# Changing a nanobody against the KIN-14A calponin-homology domain

The target is the calponin-homology (CH) domain of kinesin-like protein KIN-14A from rice (Oryza sativa subsp. japonica).

Target sequence: ALRRHQAATWLESVIGPFGLSRCPSEQEFVAAVRNGIVLCKAINKIQPGAVPKVVANASCDSQPSTAFQYFENIRNFLVAVQELKLPCFEASDLEKDNIDAGSVGKIVDCVISLKSYHE

Starting nanobody, numbered sequentially along the chain: QVQLVESGGGLVQAGGSLRLSCAASGINFRESLMAWYRQDPGKQRALVARIGLFSDTEYDDSVKGRFTISRDNAKNTVHLQMNSLKPEDTAVYYCNAEPFLTRPQYWGQGTQVTVSS

In silico complex, binder last:
Amino acid sequence: ALRRHQAATWLESVIGPFGLSRCPSEQEFVAAVRNGIVLCKAINKIQPGAVPKVVANASCDSQPSTAFQYFENIRNFLVAVQELKLPCFEASDLEKDNIDAGSVGKIVDCVISLKSYHE
Amino acid sequence: QVQLVESGGGLVQAGGSLRLSCAASGINFRESLMAWYRQDPGKQRALVARIGLFSDTEYDDSVKGRFTISRDNAKNTVHLQMNSLKPEDTAVYYCNAEPFLTRPQYWGQGTQVTVSS
């Protein structure tokens, strides 16, 4: 919980508030980062141009490929993290049905690593 | 060492059903985008259905409502349930895998689907 709070606080300090509570649950934290927008914005603050295109417009729910558009955010984020040689998580760690302490811990560790890299 | 092995093709009458299966080995299946493509003589392979890591799906307009793609991460298999088959569905169907991060494309050898009128 503490590390999850530190990760969320740092993300908001870098990219501005995105509606997460002070002490987010595991589900709240993963849901906030699942579409990759927050993560891409954060790594772009650390290394401008790390993710050249961030898919931020999800206004068209009628398109069957909306979830696939957000996969590009996650892919590009993970590639960028690997280029910095920082700890990564797997895309499946963000899956709704796969949320557990181990999966969330990997995501949090990745974010904390970005925080440390930035500072 | 990556292998994708299709099965389940064959001859079926119009209006019938087939279930294609693709068994994957040598790949991190859970972290791969999986798809079915079809190939008509003289044309490039065309996407039929795609399934992502979160089991979200995408279909060609011509098969929506008739075909269903699914994946079984425990068995490293992807399936294509083909219902209400039409003669126009006749083609060689290929299993495709794309590891999420590295993006190489892997292909099976294909399975023939023939729909008779």

All structures and binding changes here are computed predictions, not laboratory measurements.

## 1. What does Asp56Met do?

The nanobody's Asp56, in CDR2, rests against the target's Ala67, Phe68 and Phe71. With methionine there, predicted affinity is about the same, and the starting design remains the current lead. The mutant has no reliable pose to show whether the greasier side chain uses this hydrophobic patch.

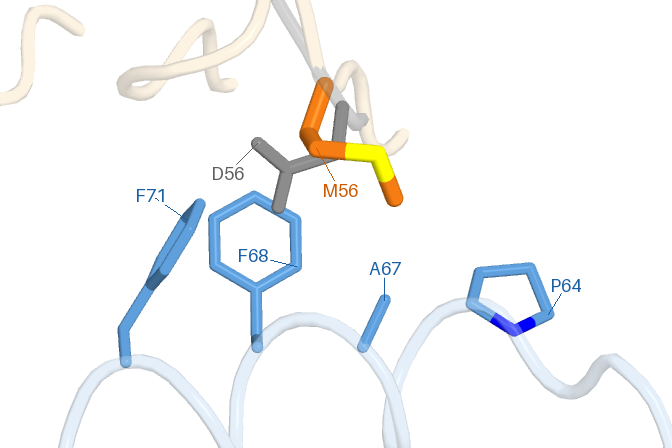
Asp56Met beside target Ala67, Phe68 and Phe71, with the old side chain gray, the new one orange and target residues blue. The close-ups each come from a single predicted structure, whose polar contacts are dashed; the text goes by what most predictions agree on, which may be fewer bonds.

## 2. How does Arg30Lys/Arg50Tyr/Gly52Tyr fare?

Arg30 in CDR1 lies against the target's Ser92. In CDR2, Arg50 meets target Phe68, while Gly52 only grazes Phe68 and Phe71. This mutant is expected to be a weaker binder. Its placement is uncertain, and the three changes cannot be judged separately.

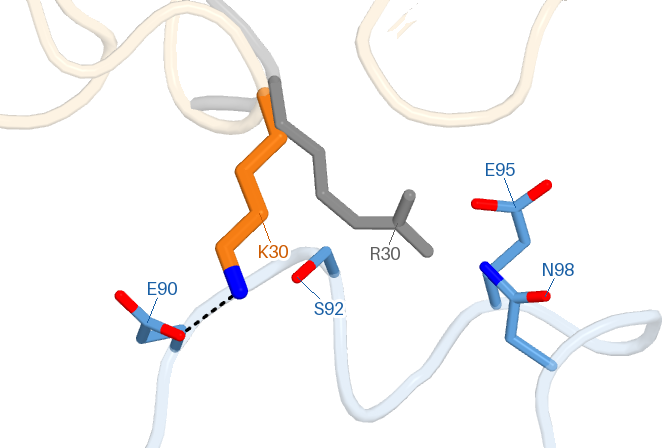
Arg30Lys with target Glu90, Ser92 and Glu95.

## 3. What happens with Arg50Leu?

Here only the arginine lying against target Phe68 is replaced. The predicted effect is negative. No dependable pose emerges, but leucine may lack the reach or charge that lets arginine sit well on an aromatic ring.

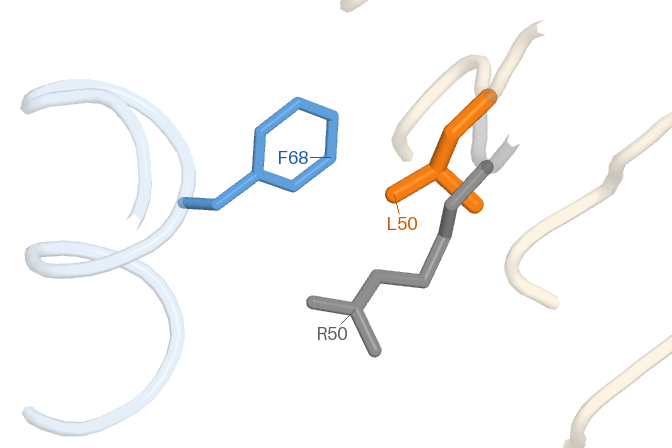
Arg50Leu with target Phe68.

## 4. What comes of Ile51Leu/Leu101Asn?

Ile51 in CDR2 brushes target Phe68, and Leu101 in CDR3 lightly meets target Arg75, Leu78, Val79 and Gln82. Predicted affinity is lower, with no clear binding geometry. Polar asparagine may suit that partly hydrophobic surface poorly, though either change could be responsible.

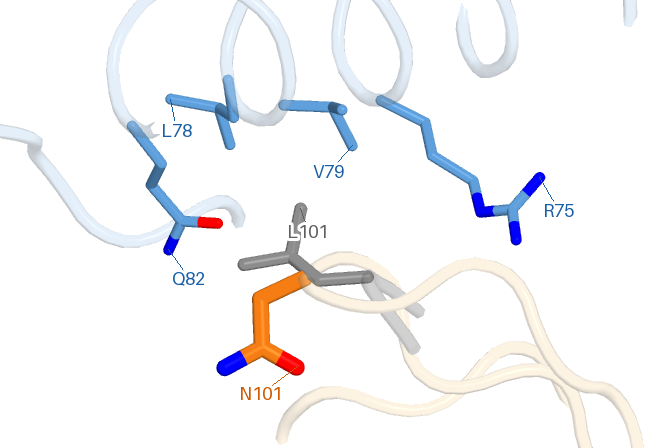
Leu101Asn with target Arg75, Leu78, Val79 and Gln82.

## 5. How does Arg30His/Arg50Gln compare?

These arginines contact the target's Ser92 and Phe68, respectively. Replacing both gives what is expected to be a weaker binder, with an unresolved pose. Every mutant lacking Arg50 has so far done worse, hinting that its loss contributes here too.

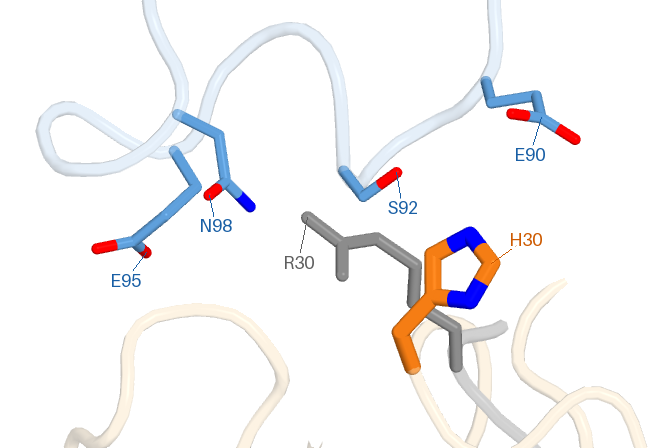
Arg30His with target Glu90, Ser92 and Glu95.

## 6. What is the effect of Phe100Tyr?

Phe100 in CDR3 nestles among the target's Phe71, Ile74, Arg75 and Ala91, and its backbone hydrogen-bonds to Arg75. The predicted effect is negative. The added hydroxyl may be awkward in this largely nonpolar spot, although no trustworthy pose confirms that.

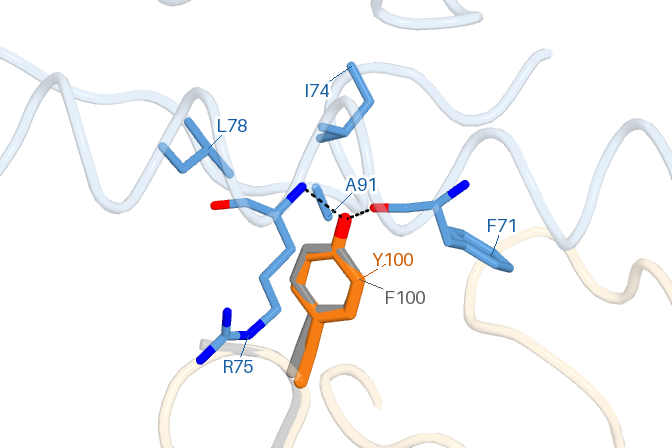
Phe100Tyr with target Phe71, Ile74, Arg75 and Ala91.

## 7. Where does Leu53Val/Leu101Tyr lead?

Leu53 in CDR2 leans on target Phe71, while Leu101 skims the target helix from Arg75 to Gln82. Predicted affinity is lower. One side chain shrinks and the other grows, and without a settled pose neither can be singled out.

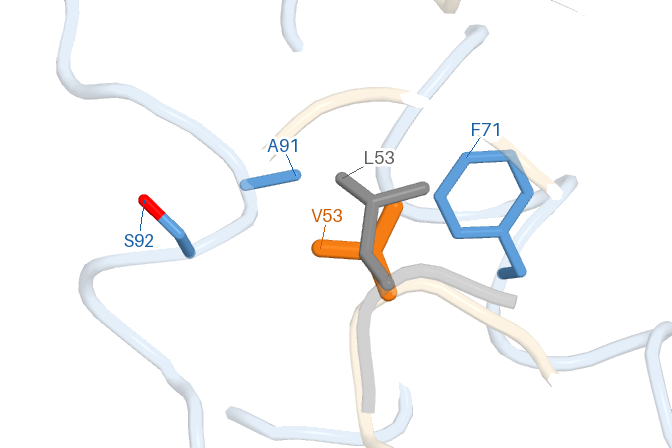
Leu53Val with target Phe71, Ala91 and Ser92.

## 8. What does Leu53Pro do?

The same leucine on target Phe71 now becomes proline. This mutant is expected to be a much stronger binder and becomes the current lead.

Pro53 sits against target Ala91, and its neighbours find new partners. The Phe54 backbone hydrogen-bonds to target Arg34, Ser55 hydrogen-bonds to target Glu95, and Asp56 forms a salt bridge with Arg34, while Phe54 leaves Glu95. Proline restricts backbone rotation, so it probably holds CDR2 in a shape that presents these polar groups well.

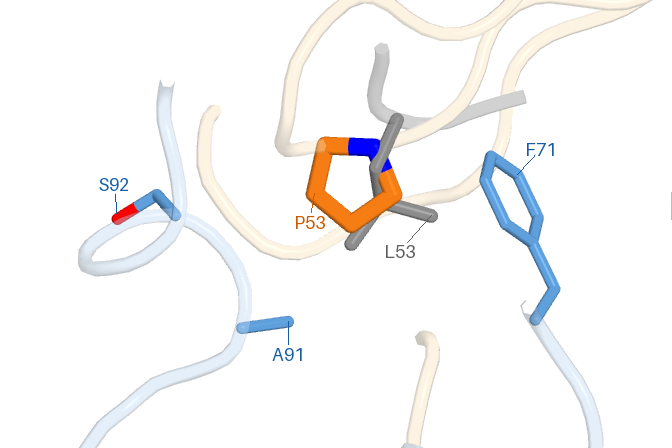
Leu53Pro with target Phe71, Ala91 and Ser92.

## 9. What happens with Gly52Tyr?

In the current lead, Gly52 makes only glancing contact with target Phe71. Predicted affinity is essentially unchanged, and the change is not kept. Tyr52 settles against target Ala67 and Phe71, but Arg50 leaves target Phe68, and Phe54 loses its packing and hydrogen bond with target Arg34. Gains and losses may cancel.

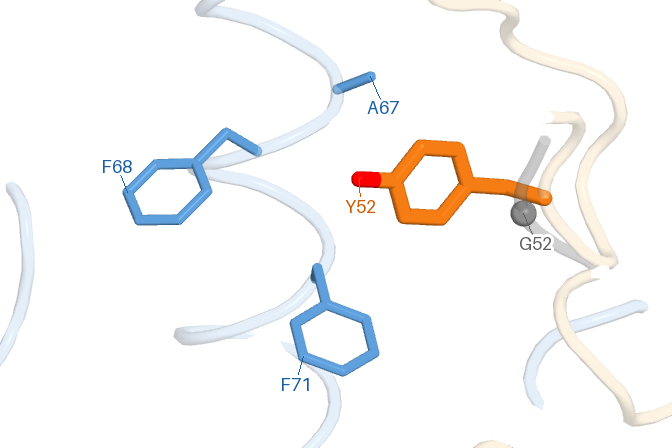
Gly52Tyr with target Ala67, Phe68 and Phe71.

## 10. How does Asn28Ser/Ser55Ile fare?

Asn28 in CDR1 just reaches target Glu90, and Ser55 hydrogen-bonds to target Glu95. The predicted effect is negative.

Ser28 has no lasting contact, and Ile55 touches Glu95 but cannot hydrogen-bond through its side chain. The links from Phe54 and Asp56 to target Arg34 disappear, as does Asp56's contact with target Phe71. Disruption of this polar network is a likely cause, though Asn28Ser may contribute.

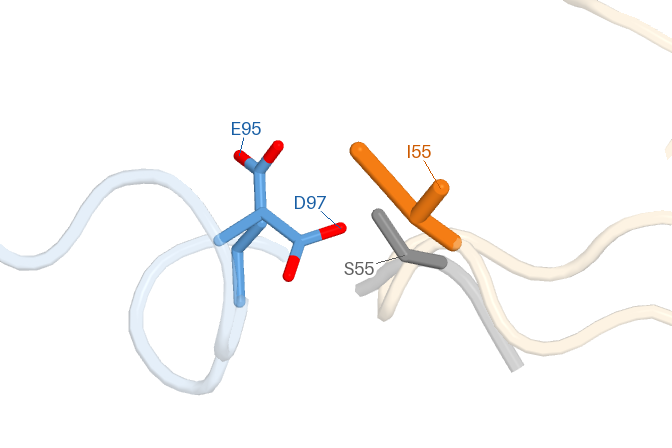
Ser55Ile with target Glu95 and Asp97.

## 11. What comes of Phe100Gly?

The nanobody's Phe100 still contacts target Phe71, Ile74, Arg75 and Ala91. Without its side chain, predicted affinity is far lower and the pose is undetermined. In this version of the nanobody, nothing seems to make up for the missing ring.

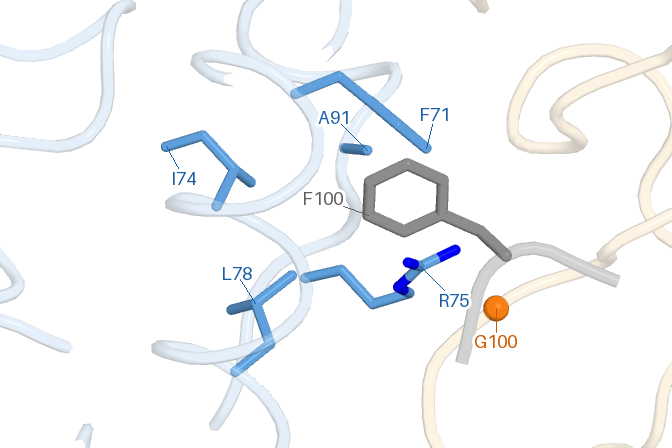
Phe100Gly with target Phe71, Ile74, Arg75 and Ala91.

## 12. How does Glu31Asn/Arg50Lys compare?

Glu31 in CDR1 hydrogen-bonds to target Ser92 and the backbone of Ala91 and Ser92, despite lying near the like-charged Glu90. Arg50 rests on target Phe68. The mutant is expected to be a much weaker binder and cannot be placed reliably. Shorter asparagine may miss Glu31's hydrogen bonds, but losing Arg50 could also account for the drop.

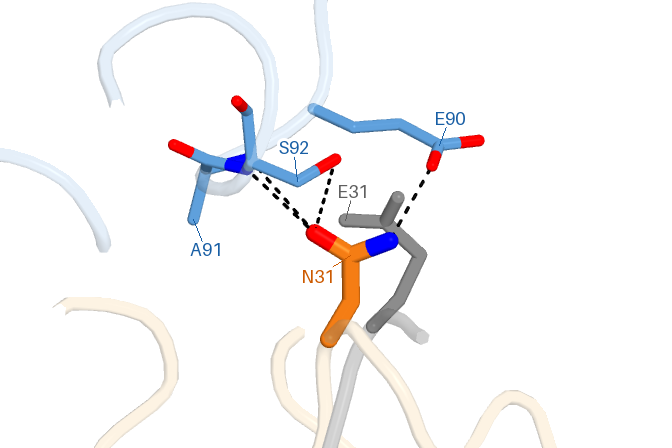
Glu31Asn with target Glu90, Ala91 and Ser92.

## 13. What is the effect of Thr57Gln?

Thr57 in CDR2 hardly reaches target Phe68. The predicted effect is neutral, so the current lead stands. Gln57 remains just as peripheral, which probably explains the tolerance, although Phe54 loses contact with target Ile74.

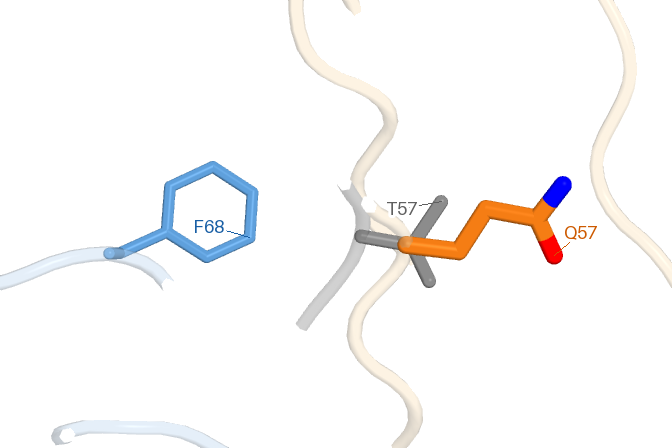
Thr57Gln with target Phe68.

## 14. Where does Arg30Met/Phe100Asp lead?

Arg30 now hydrogen-bonds to target Ser92 as well as lying against it, and Phe100 occupies its site between target Phe71 and Arg75. Predicted affinity falls steeply, and no credible pose is found. Burying a charge among nonpolar residues is plausibly costly, but the loss of Arg30's hydrogen bond may matter too.

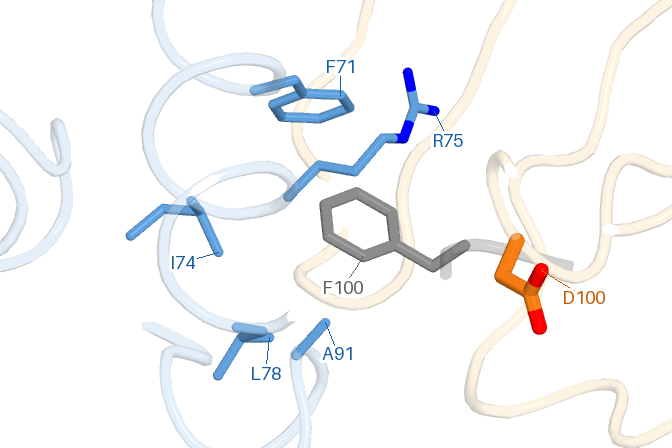
Phe100Asp laid onto the earlier design's pose, with target Phe71, Ile74, Arg75 and Ala91.

## 15. What does Gly52Tyr/Phe54Met/Ser55Arg do?

Gly52 grazes target Phe71, and Ser55 hydrogen-bonds to target Glu95. Phe54 contacts target Arg34, Phe71, Ile74, Ala91 and Leu94, with a backbone hydrogen bond to Arg34. The predicted effect is positive, making this the current lead.

Tyr52 covers target Ala67, Phe68 and Phe71 and hydrogen-bonds to the Phe68 backbone. Met54 keeps the Arg34 bond and touches Phe71, Ala91 and Leu94, while Arg55 forms a salt bridge with Glu95. Pro53 gains target Ser92, though Leu33 leaves Phe71 and both Arg50 and Glu58 leave Phe68. Since Gly52Tyr alone was neutral, flexible methionine may make room for it, or the salt bridge may supply the gain.

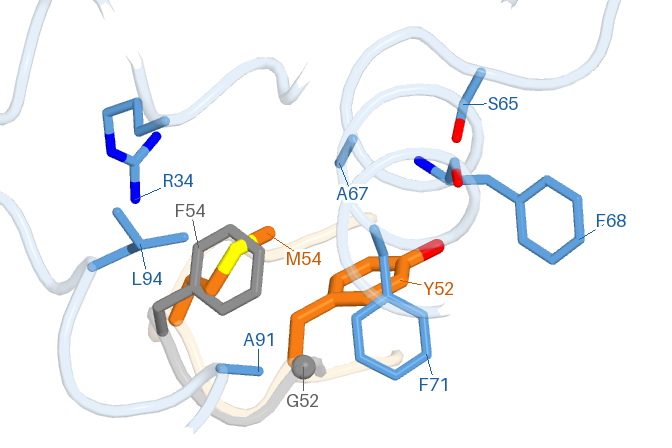
Phe54Met and Gly52Tyr with target Arg34, Ala67, Phe68, Phe71, Ala91 and Leu94.

## 16. What happens with Glu58Asp/Pro104Val?

Glu58 in CDR2 hydrogen-bonds to target Ser65, while Pro104 in CDR3 has no persistent target contact. Predicted affinity stays about level, and the pair is not kept. Asp58 loses the bond and only brushes target Ala67 and Phe68, and Val104 stays clear of the target. The Ser65 bond may therefore count for little.

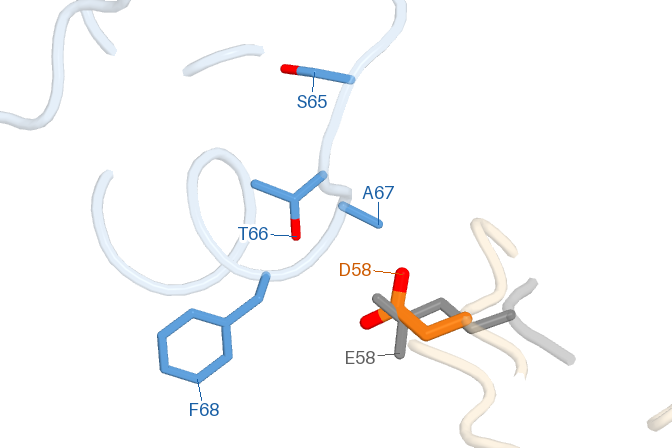
Glu58Asp with target Ser65, Ala67 and Phe68.

## 17. How does Phe100Gly/Pro104Val fare?

Phe100 now lies against target Phe71, Arg75, Leu78 and Ala91, its backbone still bonded to Arg75, while Pro104 has no steady partner. The mutant is expected to be a stronger binder and becomes the current lead.

Gly100 only grazes Arg75, Val104 still makes no lasting contact, and Met54 leaves Ala91. However, Leu101 now packs against target Arg75 and Val79, and Leu33 regains Phe71. Removing the ring and the proline may let CDR3 settle differently. Phe100Gly was very harmful in mutant 11, so this result probably depends on the remodelled CDR2, on Val104, or on both.

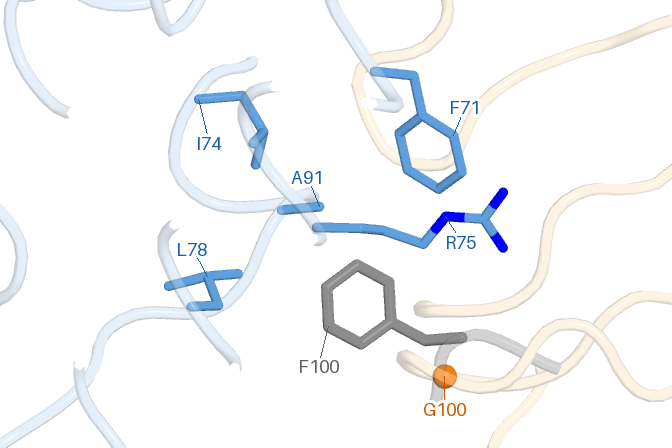
Phe100Gly with target Phe71, Ile74, Arg75, Leu78 and Ala91.

## Which design comes out best?

Mutant 17 is the best overall, carrying Gly52Tyr/Leu53Pro/Phe54Met/Ser55Arg/Phe100Gly/Pro104Val. Its interface is confidently modelled, and its predicted affinity is far higher than that of the starting design.

Final sequence: QVQLVESGGGLVQAGGSLRLSCAASGINFRESLMAWYRQDPGKQRALVARIYPMRDTEYDDSVKGRFTISRDNAKNTVHLQMNSLKPEDTAVYYCNAEPGLTRVQYWGQGTQVTVSS

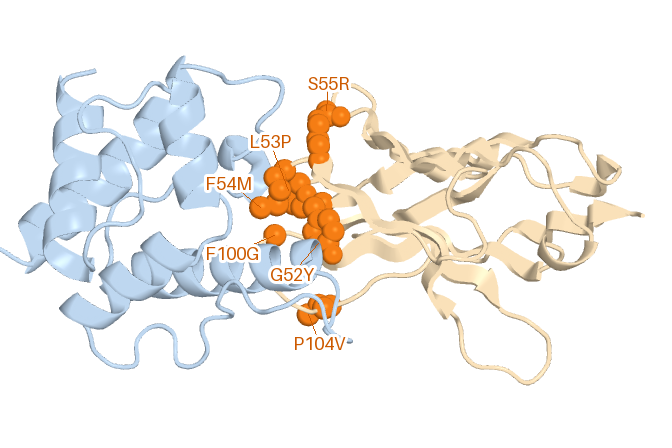
The final complex, with the target pale blue, the nanobody pale orange and the side chains that differ from the start as orange spheres.

## What does this target want from a binder?

The predictions favor hydrophobic cover around the target's Phe71, supplied by the nanobody's Leu33, aromatic Tyr52, rigid Pro53 and flexible Met54. Proline at 53 is the only change with a predicted gain on its own. Nonpolar Leu101 covers the nearby target Leu78 and Val79.

Around this core, the favored design matches charges: nanobody Arg55 with target Glu95, Asp56 with Arg34, Glu98 with Arg75, and Arg103 with Glu72. Its Glu31 hydrogen-bonds to target Ala91 and Ser92.

The predictions argue against replacing Arg50, although its final contacts do not explain why, and against tyrosine at 100. They also caution against Asp100, Ile55, Asn31, and asparagine or tyrosine at 101, each tried only alongside another change. Glycine at 100 is favored only together with the remodelled CDR2 and Val104, so a change needs judging again whenever its surroundings change.